The target is a bacterial halide peroxidase.

Target sequence: MQELFIEVEENVKLYVRDSGGKEDVLVFIPGFTFTSEVFQHQVNYFSSNYRVIIIDPRSHGKSTTTVHGNDYVTHGMDLHMVLQSLGLTNVHLVGWSFGCLTVWEYVKQFGSDHLKSTTFIDMPPKSLSVNENDWVEGNLDDMAHVYHASLRDEKGQKEFIKSYSENVMIQRNLTNSELDWIIGQSLLTPPHVAASLFASGLFSDYRTEAQQLSTEIPTLFIIAKHWSDVAKPYLKQLASKADIEILGGHMMFWEYPERFNALLKEFLA

Starting nanobody (VHH), numbered sequentially along the chain: EVQLVESGGGVVQPGGSLRLSCVASRIPVFLTVMAWYRQTPGNQRDWLATIIIGGSTYYADSVKGRFTVSRDNAKNTVYLQMNSLRPEDTALYYCRDDYKDYWGQGTLVTVSS

The two are predicted to dock like this:
């Protein structure tokens, strides 16, 4: 894998891993506070037949940490600048969690003409509702509690990521080494940036883009088991032409890499 | 140490109501899947109700319309409100973190005339 730093704005460079050499391009975008490292199983599996590109988002990992632009409008523009800089016009986009918001925002700003397919790993297109039949992250009171308890300082962020990893992301027990790797990535994003991104994602609504994409190009949702009973009927109504697969927990591409990779390969075929 | 502690069980007349509580330690109830089960002697534990991340709730047909699961995030507590109780609701009631497979010790509910 080649390591690149792509300037998306004056003095703002995104760290990009690029396997190169292939015509079919597969672009992965990590979730809230995570980095390109989370997709190593996908790199290992897909690089033989695809050009695999993985991006550290603005203020994540090895990318420039900024005071401004810590919102998904800017992250969508950043994705566009990366694709333009690499000359890419026919790509498969794969977003995980809040990385899905970047993909939907890209589509909102730039359309789908340069996209061959989209895959959304475990993210509802609108985060808030009081309707029990909606597939959402929760209601405003629940999310205000998360913000107040977790995203005010580094200690709170560490405790949140640990708890979220153990209870939502991974079904099995994590080793101490695995947990340290997860937490270490997350803490590269400062707490005030994490708070800004949390708010930006929480108050977004990409239902129009999700519906539109499902009719324009091949679209796949891979959904964690624990909320699949609400997600599946919701998506059948909102994005009826999208493929839906159910697998594992929130980080199923890492925990069940063989099963995840087989599902994605079949969809891309 | 992860712990789930149920309370609120007791003896109640048919048609009565009880509210069970499950206080969780070291597991945020709003970041996991919490469920209620019950067990009668000589039988397996039966699923009753679930509250998932995001707050959606699901119920077994046997309790739908009579039982309500809810949570209080500030107290890290999950509740089971049981109304219109029947003698067949007599059981040991457990809360569970369905995602990580942690169980409480149970609280006994007896519905007798």
């Amino acid at each position: 894998m080649q390591e690149l730093f792509i300037e998306v704005e004056e003095n703002v460079k995104l760290y990009v891993r690029d396997s190169g050499g292939k015509e079919d391009v597969l672009v992965f975008i990590p979730g809230f506070t995570f980095t390109s490292e989370v997709f190593q199983h996908q790199v290992n599996y897909f690089s033989s037949n695809y050009r695999v590109i993985i991006i550290d988002p603005r203020s994540h990992g090895k990318s420039t940490t900024t005071v401004h632009g810590n919102d998904y409008v800017t992250h969508g523009m950043d994705l566009h600048m990366v694709l333009q800089s690499l000359g890419l016009t026919n790509v498969h986009l794969v977003g995980w969690s809040f990385g899905c918001l970047t993909v939907w925002e890209y589509v909102k700003q730039f359309g789908s003409d340069h996209l061959k397919s989209t895959t959304f790993i475990d993210m509802p297109p609108k985060s808030l509702s009081v309707n029990e039949n909606d597939w959402v992250e929760g209601n405003l009171d629940d999310m205000a509690h998360v913000y107040h308890a977790s995203l005010r300082d580094e200690k709170g962020q560490k405790e949140f990521i640990k708890s979220y990893s153990e209870n939502v992301m991974i079904q099995r027990n994590l080793t101490n080494s695995e947990l340290d790797w997860i937490i270490g990535q997350s803490l590269l994003t400062p707490p005030h940036v994490a708070a800004s991104l949390f708010a930006s994602g929480l108050f977004s609504d990409y239902r129009t883009e999700a519906q539109q994409l499902s009719t324009e190009i091949p679209t796949l949702f891979i959904i964690a088991k624990h909320w699949s009973d609400v997600a599946k009927p919701y998506l059948k109504q909102l994005a009826s032409k999208a493929d839906i697969e159910i697998l594992g927990g929130h980080m199923m591409f890492w925990e069940y890499p063989e099963r995840f990779n087989a599902l994605l390969k079949e969809f891309l075929a | 140490e992860v712990q789930l502690v149920e309370s609120g069980g007791g003896v109640v007349q048919p048609g009565g109501s009880l509210r069970l509580s499950c206080v969780a330690s070291r597991i945020p109830v709003f970041l996991t899947v919490m469920a209620w089960y019950r067990q009668t002697p000589g039988n397996q534990r039966d699923w009753l109700a679930t509250i998932i991340i995001g707050g959606s709730t699901y119920y077994a047909d046997s309790v739908k319309g009579r039982f309500t699961v809810s949570r209080d995030n500030a107290k890290n507590t999950v509740y089971l409100q049981m109304n219109s109780l029947r003698p067949e609701d007599t059981a040991l009631y457990y809360c569970r973190d369905d995602y990580k497979d942690y169980w409480g010790q149970g609280t006994l509910v007896t519905v007798s005339s």

All structures, and the effects of all substitutions, are computational predictions rather than measurements.

Pro28Asp, in the binder's CDR1, is predicted to be damaging. It replaces a rigid residue with a flexible, acidic one, but neither this candidate nor the starting design is placed reliably on the target, so contacts cannot explain the result. The starting design remains the current lead.

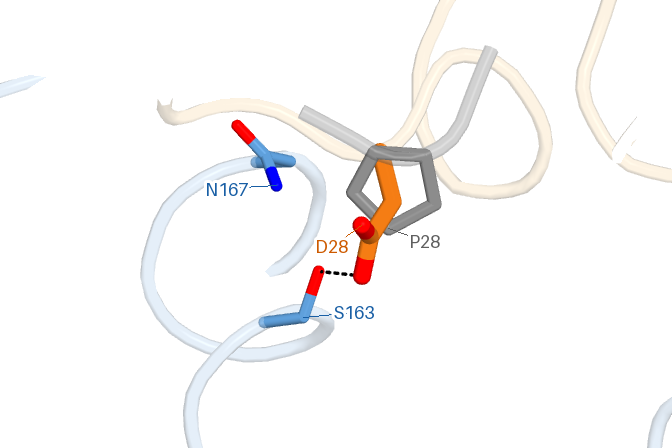
Pro28Asp near target Ser163 and Asn167, with the old side chain in gray, the new one in orange and target residues in blue. In every panel, a dashed line is a polar contact in that particular model; the text goes by what most predictions agree on, which may be fewer bonds.

Gly54His, in CDR2, gives a poorer predicted binder. Histidine adds bulk and restricts the backbone, though with no dependable binding mode either explanation is speculative.

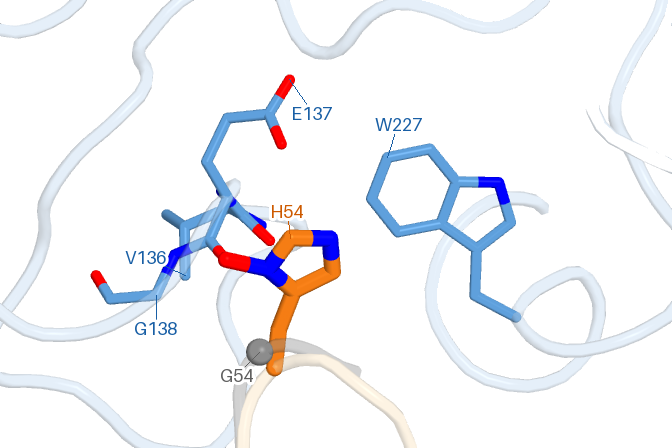
Gly54His with target Val136, Glu137, Gly138 and Trp227.

Gly54Ser is computed to be unfavorable. Even a small side chain carries a cost in this background, and the nanobody's position remains uncertain.

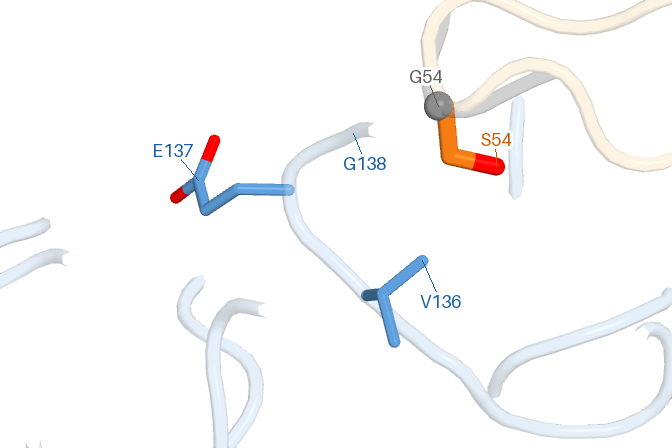
Gly54Ser with target Val136, Glu137 and Gly138.

Phe30Asp, in CDR1, is predicted to diminish binding. An aromatic ring gives way to a carboxylate, which is much harder to bury, but there are no trustworthy contacts to compare.

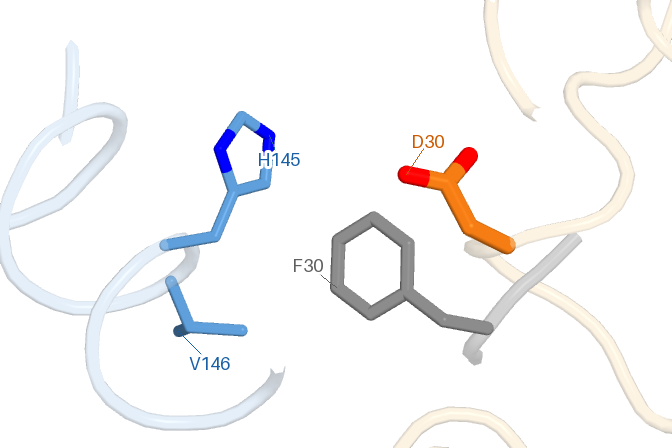
Phe30Asp beside target His145 and Val146.

Tyr99Phe, in CDR3, is predicted to be advantageous and becomes the current lead. The nanobody now adopts a defined position, with Phe99 lying against target Asn167, Val168, Met169, Ile170, Gln171, His226 and Gly249. Only a hydroxyl has been removed, which suggests that this partly hydrophobic site accommodates it poorly at the tip of the ring.

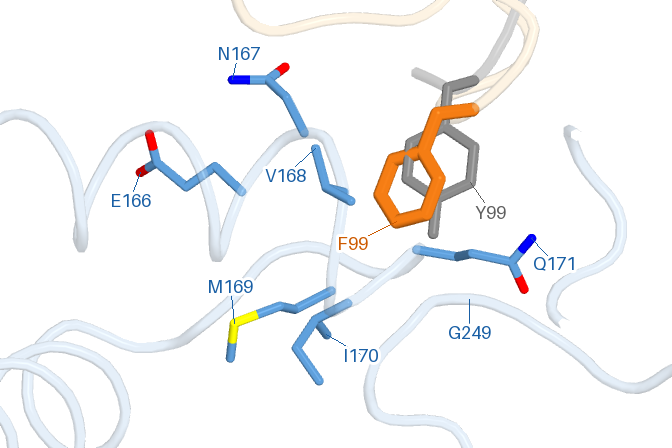
Tyr99Phe with the target's Glu166 to Gln171 stretch and Gly249.

Gly54Asn is computed to be unfavorable. In the current lead, Gly54 forms backbone-to-backbone hydrogen bonds with target Glu137 and Asn139, whereas the candidate no longer docks convincingly. Asparagine may disturb the close approach of the two loops.

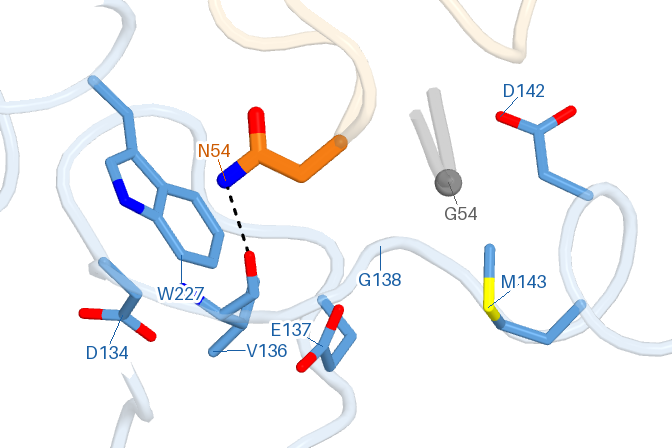
Gly54Asn with target Val136, Glu137, Gly138 and Asp142.

Gly55Arg/Phe99Ser is predicted to be tolerated, with no net gain, and is not kept. In CDR2, Gly55 only grazes target Glu137 and Asp142, while Arg55 rests against Asn139 and forms a salt bridge with Asp142. Ser99 exchanges the ring's broad packing for a hydrogen bond to the target's Asn167 backbone, and binder Thr57 gains one to target Glu132. Gains and losses may cancel, but the two substitutions cannot be judged separately.

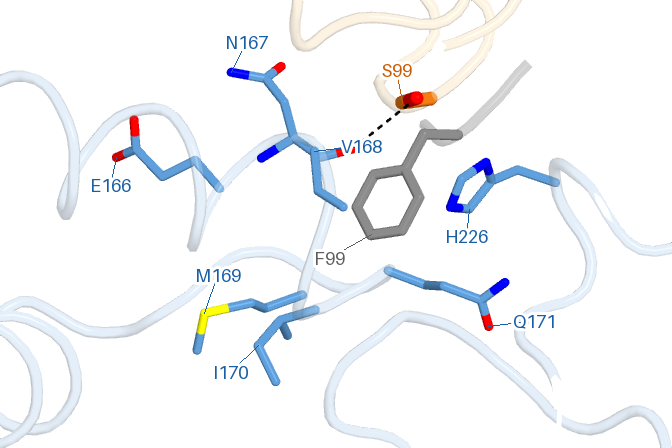
Phe99Ser with the target's Glu166 to Gln171 stretch and His226.

Pro28Ile leaves predicted binding about the same, so the current lead stands. Proline brushes target Ser163, and isoleucine makes similarly faint contact with Phe160 and Ser163. Although binder Phe30 picks up packing against target Asp142, position 28 itself appears peripheral.

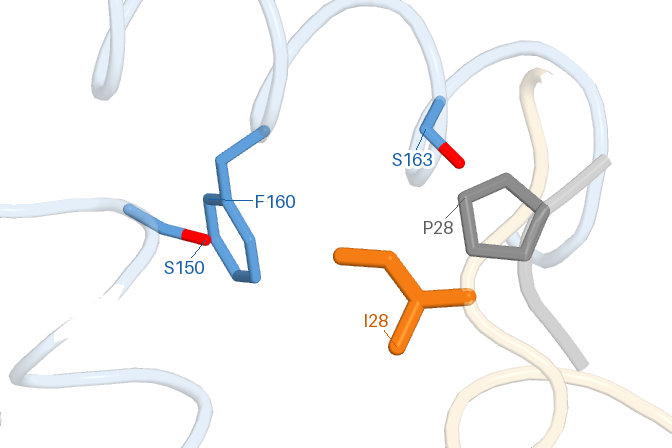
Pro28Ile near target Ser150, Phe160 and Ser163.

Ile52Asp, in CDR2, is computed to be neutral and is not carried forward. Aspartate gives up most of isoleucine's contact with target Trp227. A hydrogen bond gained between the binder's Gly54 backbone and target Asn139 may compensate.

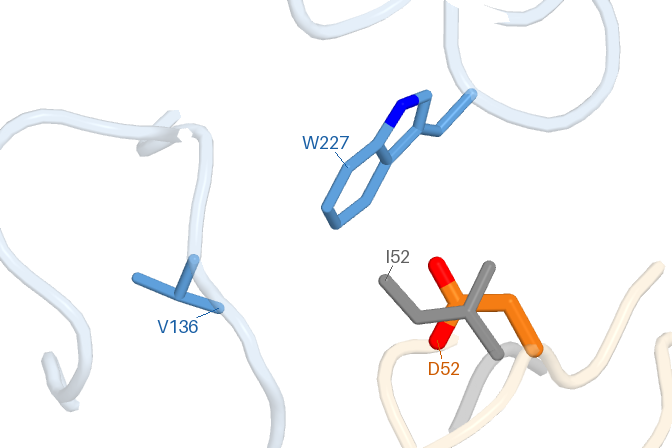
Ile52Asp beside target Val136 and Trp227.

Gly54Ser, now in the Phe99 background, is predicted to be tolerated, leaving the current lead unchanged. Packing against target Val136 replaces glycine's backbone hydrogen bonds with Glu137 and Asn139, apparently an even trade. The same substitution is unfavorable in the starting design, so its effect depends on the rest of the binder.

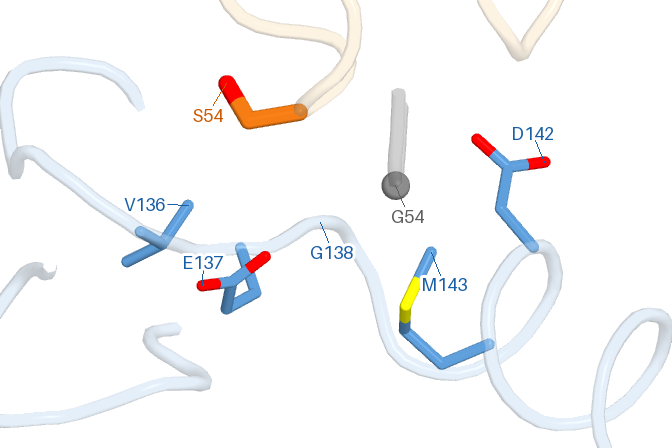
Gly54Ser with target Val136, Glu137, Gly138, Asp142 and Met143.

Phe30Arg yields a poorer predicted binder. Phe30 sits against His145 and Val146 on a target helix, and with arginine the complex loses its reliable arrangement. Charges of both signs have now fared poorly here, consistent with a patch that prefers a nonpolar partner.

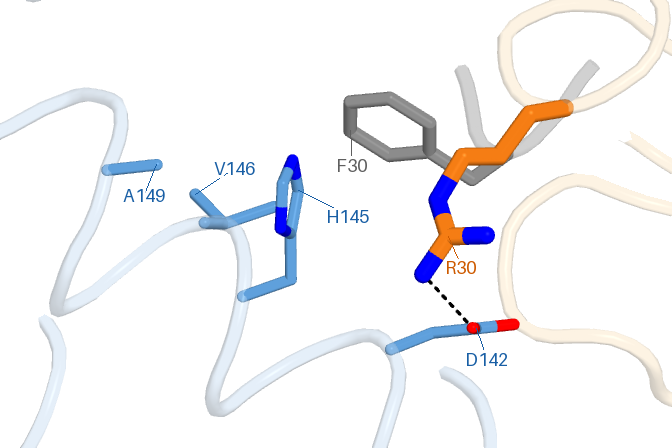
Phe30Arg with target Asp142, His145, Val146 and Ala149.

Ile53Lys, in CDR2, is predicted to boost binding and joins Phe99 in the current lead. Isoleucine contacts target Tyr164 and Val168. Lysine still lies along Tyr164, while adding a hydrogen bond to it and a salt bridge with target Glu137. A hydrocarbon stem with a charged tip seems well matched to an aromatic surface beside an acid.

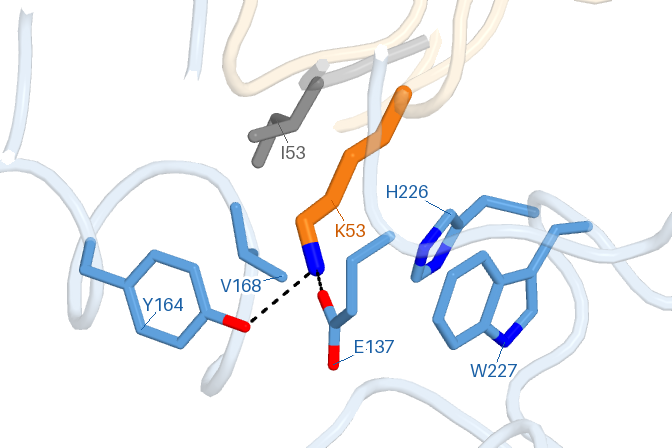
Ile53Lys among target Glu137, Tyr164, Val168, His226 and Trp227.

Phe99Asn is predicted to be damaging. The ring covers target Asn167 through Gln171 and Gly249, and with asparagine no dependable binding mode emerges. The short amide plausibly sacrifices that packing without finding a replacement interaction.

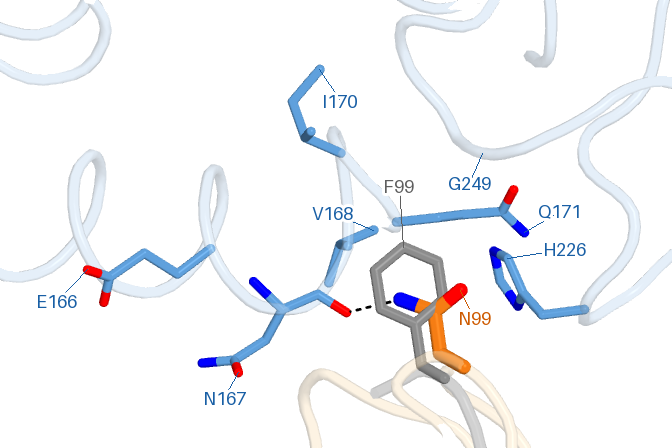
Phe99Asn with target Asn167, Val168, Ile170, Gln171 and Gly249.

Gly55Leu is computed to be favorable and is carried forward. Glycine makes no consistent contact in the current lead, whereas leucine nestles against target loop residues Ser129, Val130, Asn131, Glu132, Val136, Gly138 and Asn139. It probably fills unused space, with the two valines offering hydrophobic partners.

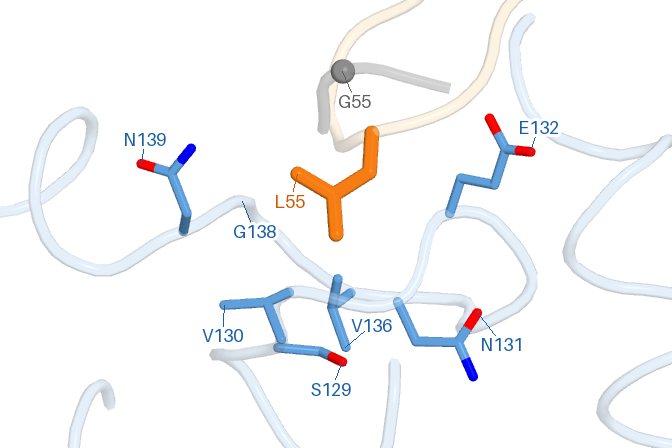
Gly55Leu with target Ser129 to Glu132, Val136, Gly138 and Asn139.

Val33Asn/Phe99Gln gives a better predicted binder and becomes the current lead. In CDR1, Val33's packing against target His226 turns into a hydrogen bond from Asn33 to that residue's backbone. Gln99 gives up the ring's wide footprint, but hydrogen-bonds to the target's Asn167 backbone and leans on His226.

The surrounding interface adjusts too. Binder Leu31, Ile52 and Lys53 gain packing with target Ser163, Val230 and Val168, respectively. Binder Thr32 loses its hydrogen bond to the Asn167 backbone, Lys53 loses its hydrogen bond to Tyr164, and Leu55 leaves Asn131. Pairing amides with the target's backbone may account for the gain, though this candidate cannot assign it to either substitution.

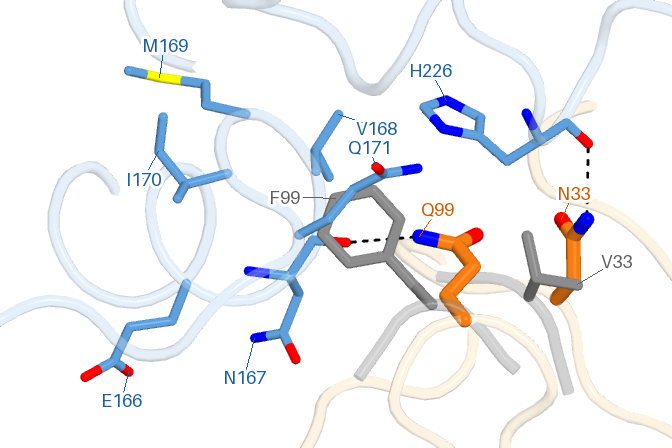
Val33Asn/Phe99Gln with the target's Glu166 to Gln171 stretch and His226.

Thr32Val, in CDR1, is predicted to be advantageous and is retained. Having lost its hydrogen bond, Thr32 has no stable target partner, while valine settles against target Asn167. The two side chains are similar in shape, so the benefit likely comes from replacing an idle hydroxyl with a methyl group that is easier to bury.

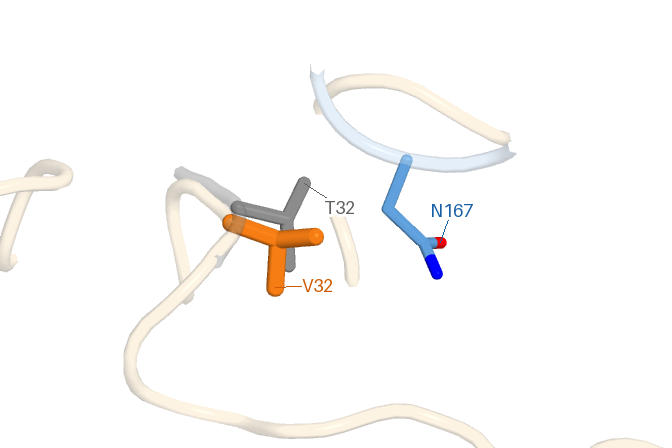
Thr32Val beside target Asn167.

Gln99Phe is predicted to diminish binding, and Gln99 stays. The ring regains contact with target Asn167, Val168, Ile170 and Gln171, but forfeits the hydrogen bond to the Asn167 backbone and the packing against His226. Binder Lys53 trades target Val168 for Trp227, and binder Leu31 loses target Ser163. This reversal isolates position 99: with Val32 and Asn33 present, glutamine is preferred, perhaps because it satisfies a backbone group that valine cannot.

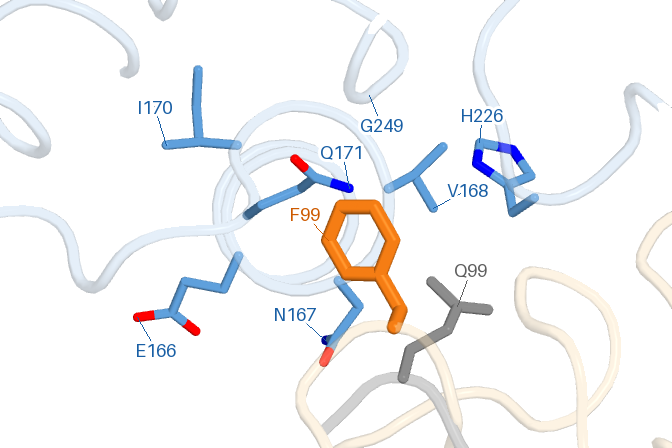
Gln99Phe with target Asn167, Val168, Ile170, Gln171 and His226.

The best design overall carries Thr32Val/Val33Asn/Ile53Lys/Gly55Leu/Tyr99Gln. It is a far better predicted binder than the starting nanobody, and its interface is modelled with moderate confidence.

Final sequence: EVQLVESGGGVVQPGGSLRLSCVASRIPVFLVNMAWYRQTPGNQRDWLATIIKGLSTYYADSVKGRFTVSRDNAKNTVYLQMNSLRPEDTALYYCRDDQKDYWGQGTLVTVSS

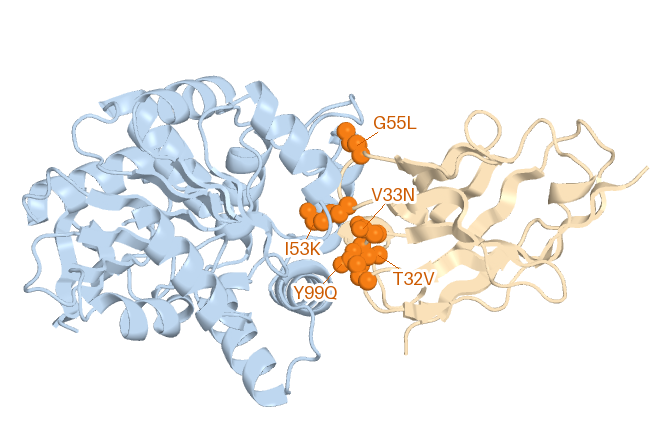
The final complex, with the target in pale blue, the binder in pale orange and side chains that differ from the start as orange spheres.

Against this target, the predictions favor nonpolar packing combined with hydrogen bonds to the target's backbone. In CDR1, that means hydrophobic side chains facing the helices: Phe30 on target Val146, Leu31 on Ser163, Tyr164 and Val168, and Val32 on Asn167. In CDR2, they favor a long, positive side chain at 53 to pair with target Glu137, and an aliphatic one at 55 to fill the loop around target Val130 and Val136. Asn33 and Gln99 supply amides for the target backbone at His226 and Asn167.

Several unchanged binder residues support the modelled interface. Ser56 and Thr57 hydrogen-bond to target Glu132, framework Asn73 to target Asp142, and Lys100 to the target backbone at Glu166 and Gln171. Ile52 covers target Trp227 and Val230, although aspartate is tolerated there in an earlier lead.

The predictions argue against a charge at binder position 30, aspartate at 28, and histidine or asparagine at 54, where glycine is the safest choice. At 99, tyrosine and asparagine both fare worse than phenylalanine, which in turn yields to glutamine once Val32 and Asn33 are in place, so this position is best chosen together with its neighbors at the interface.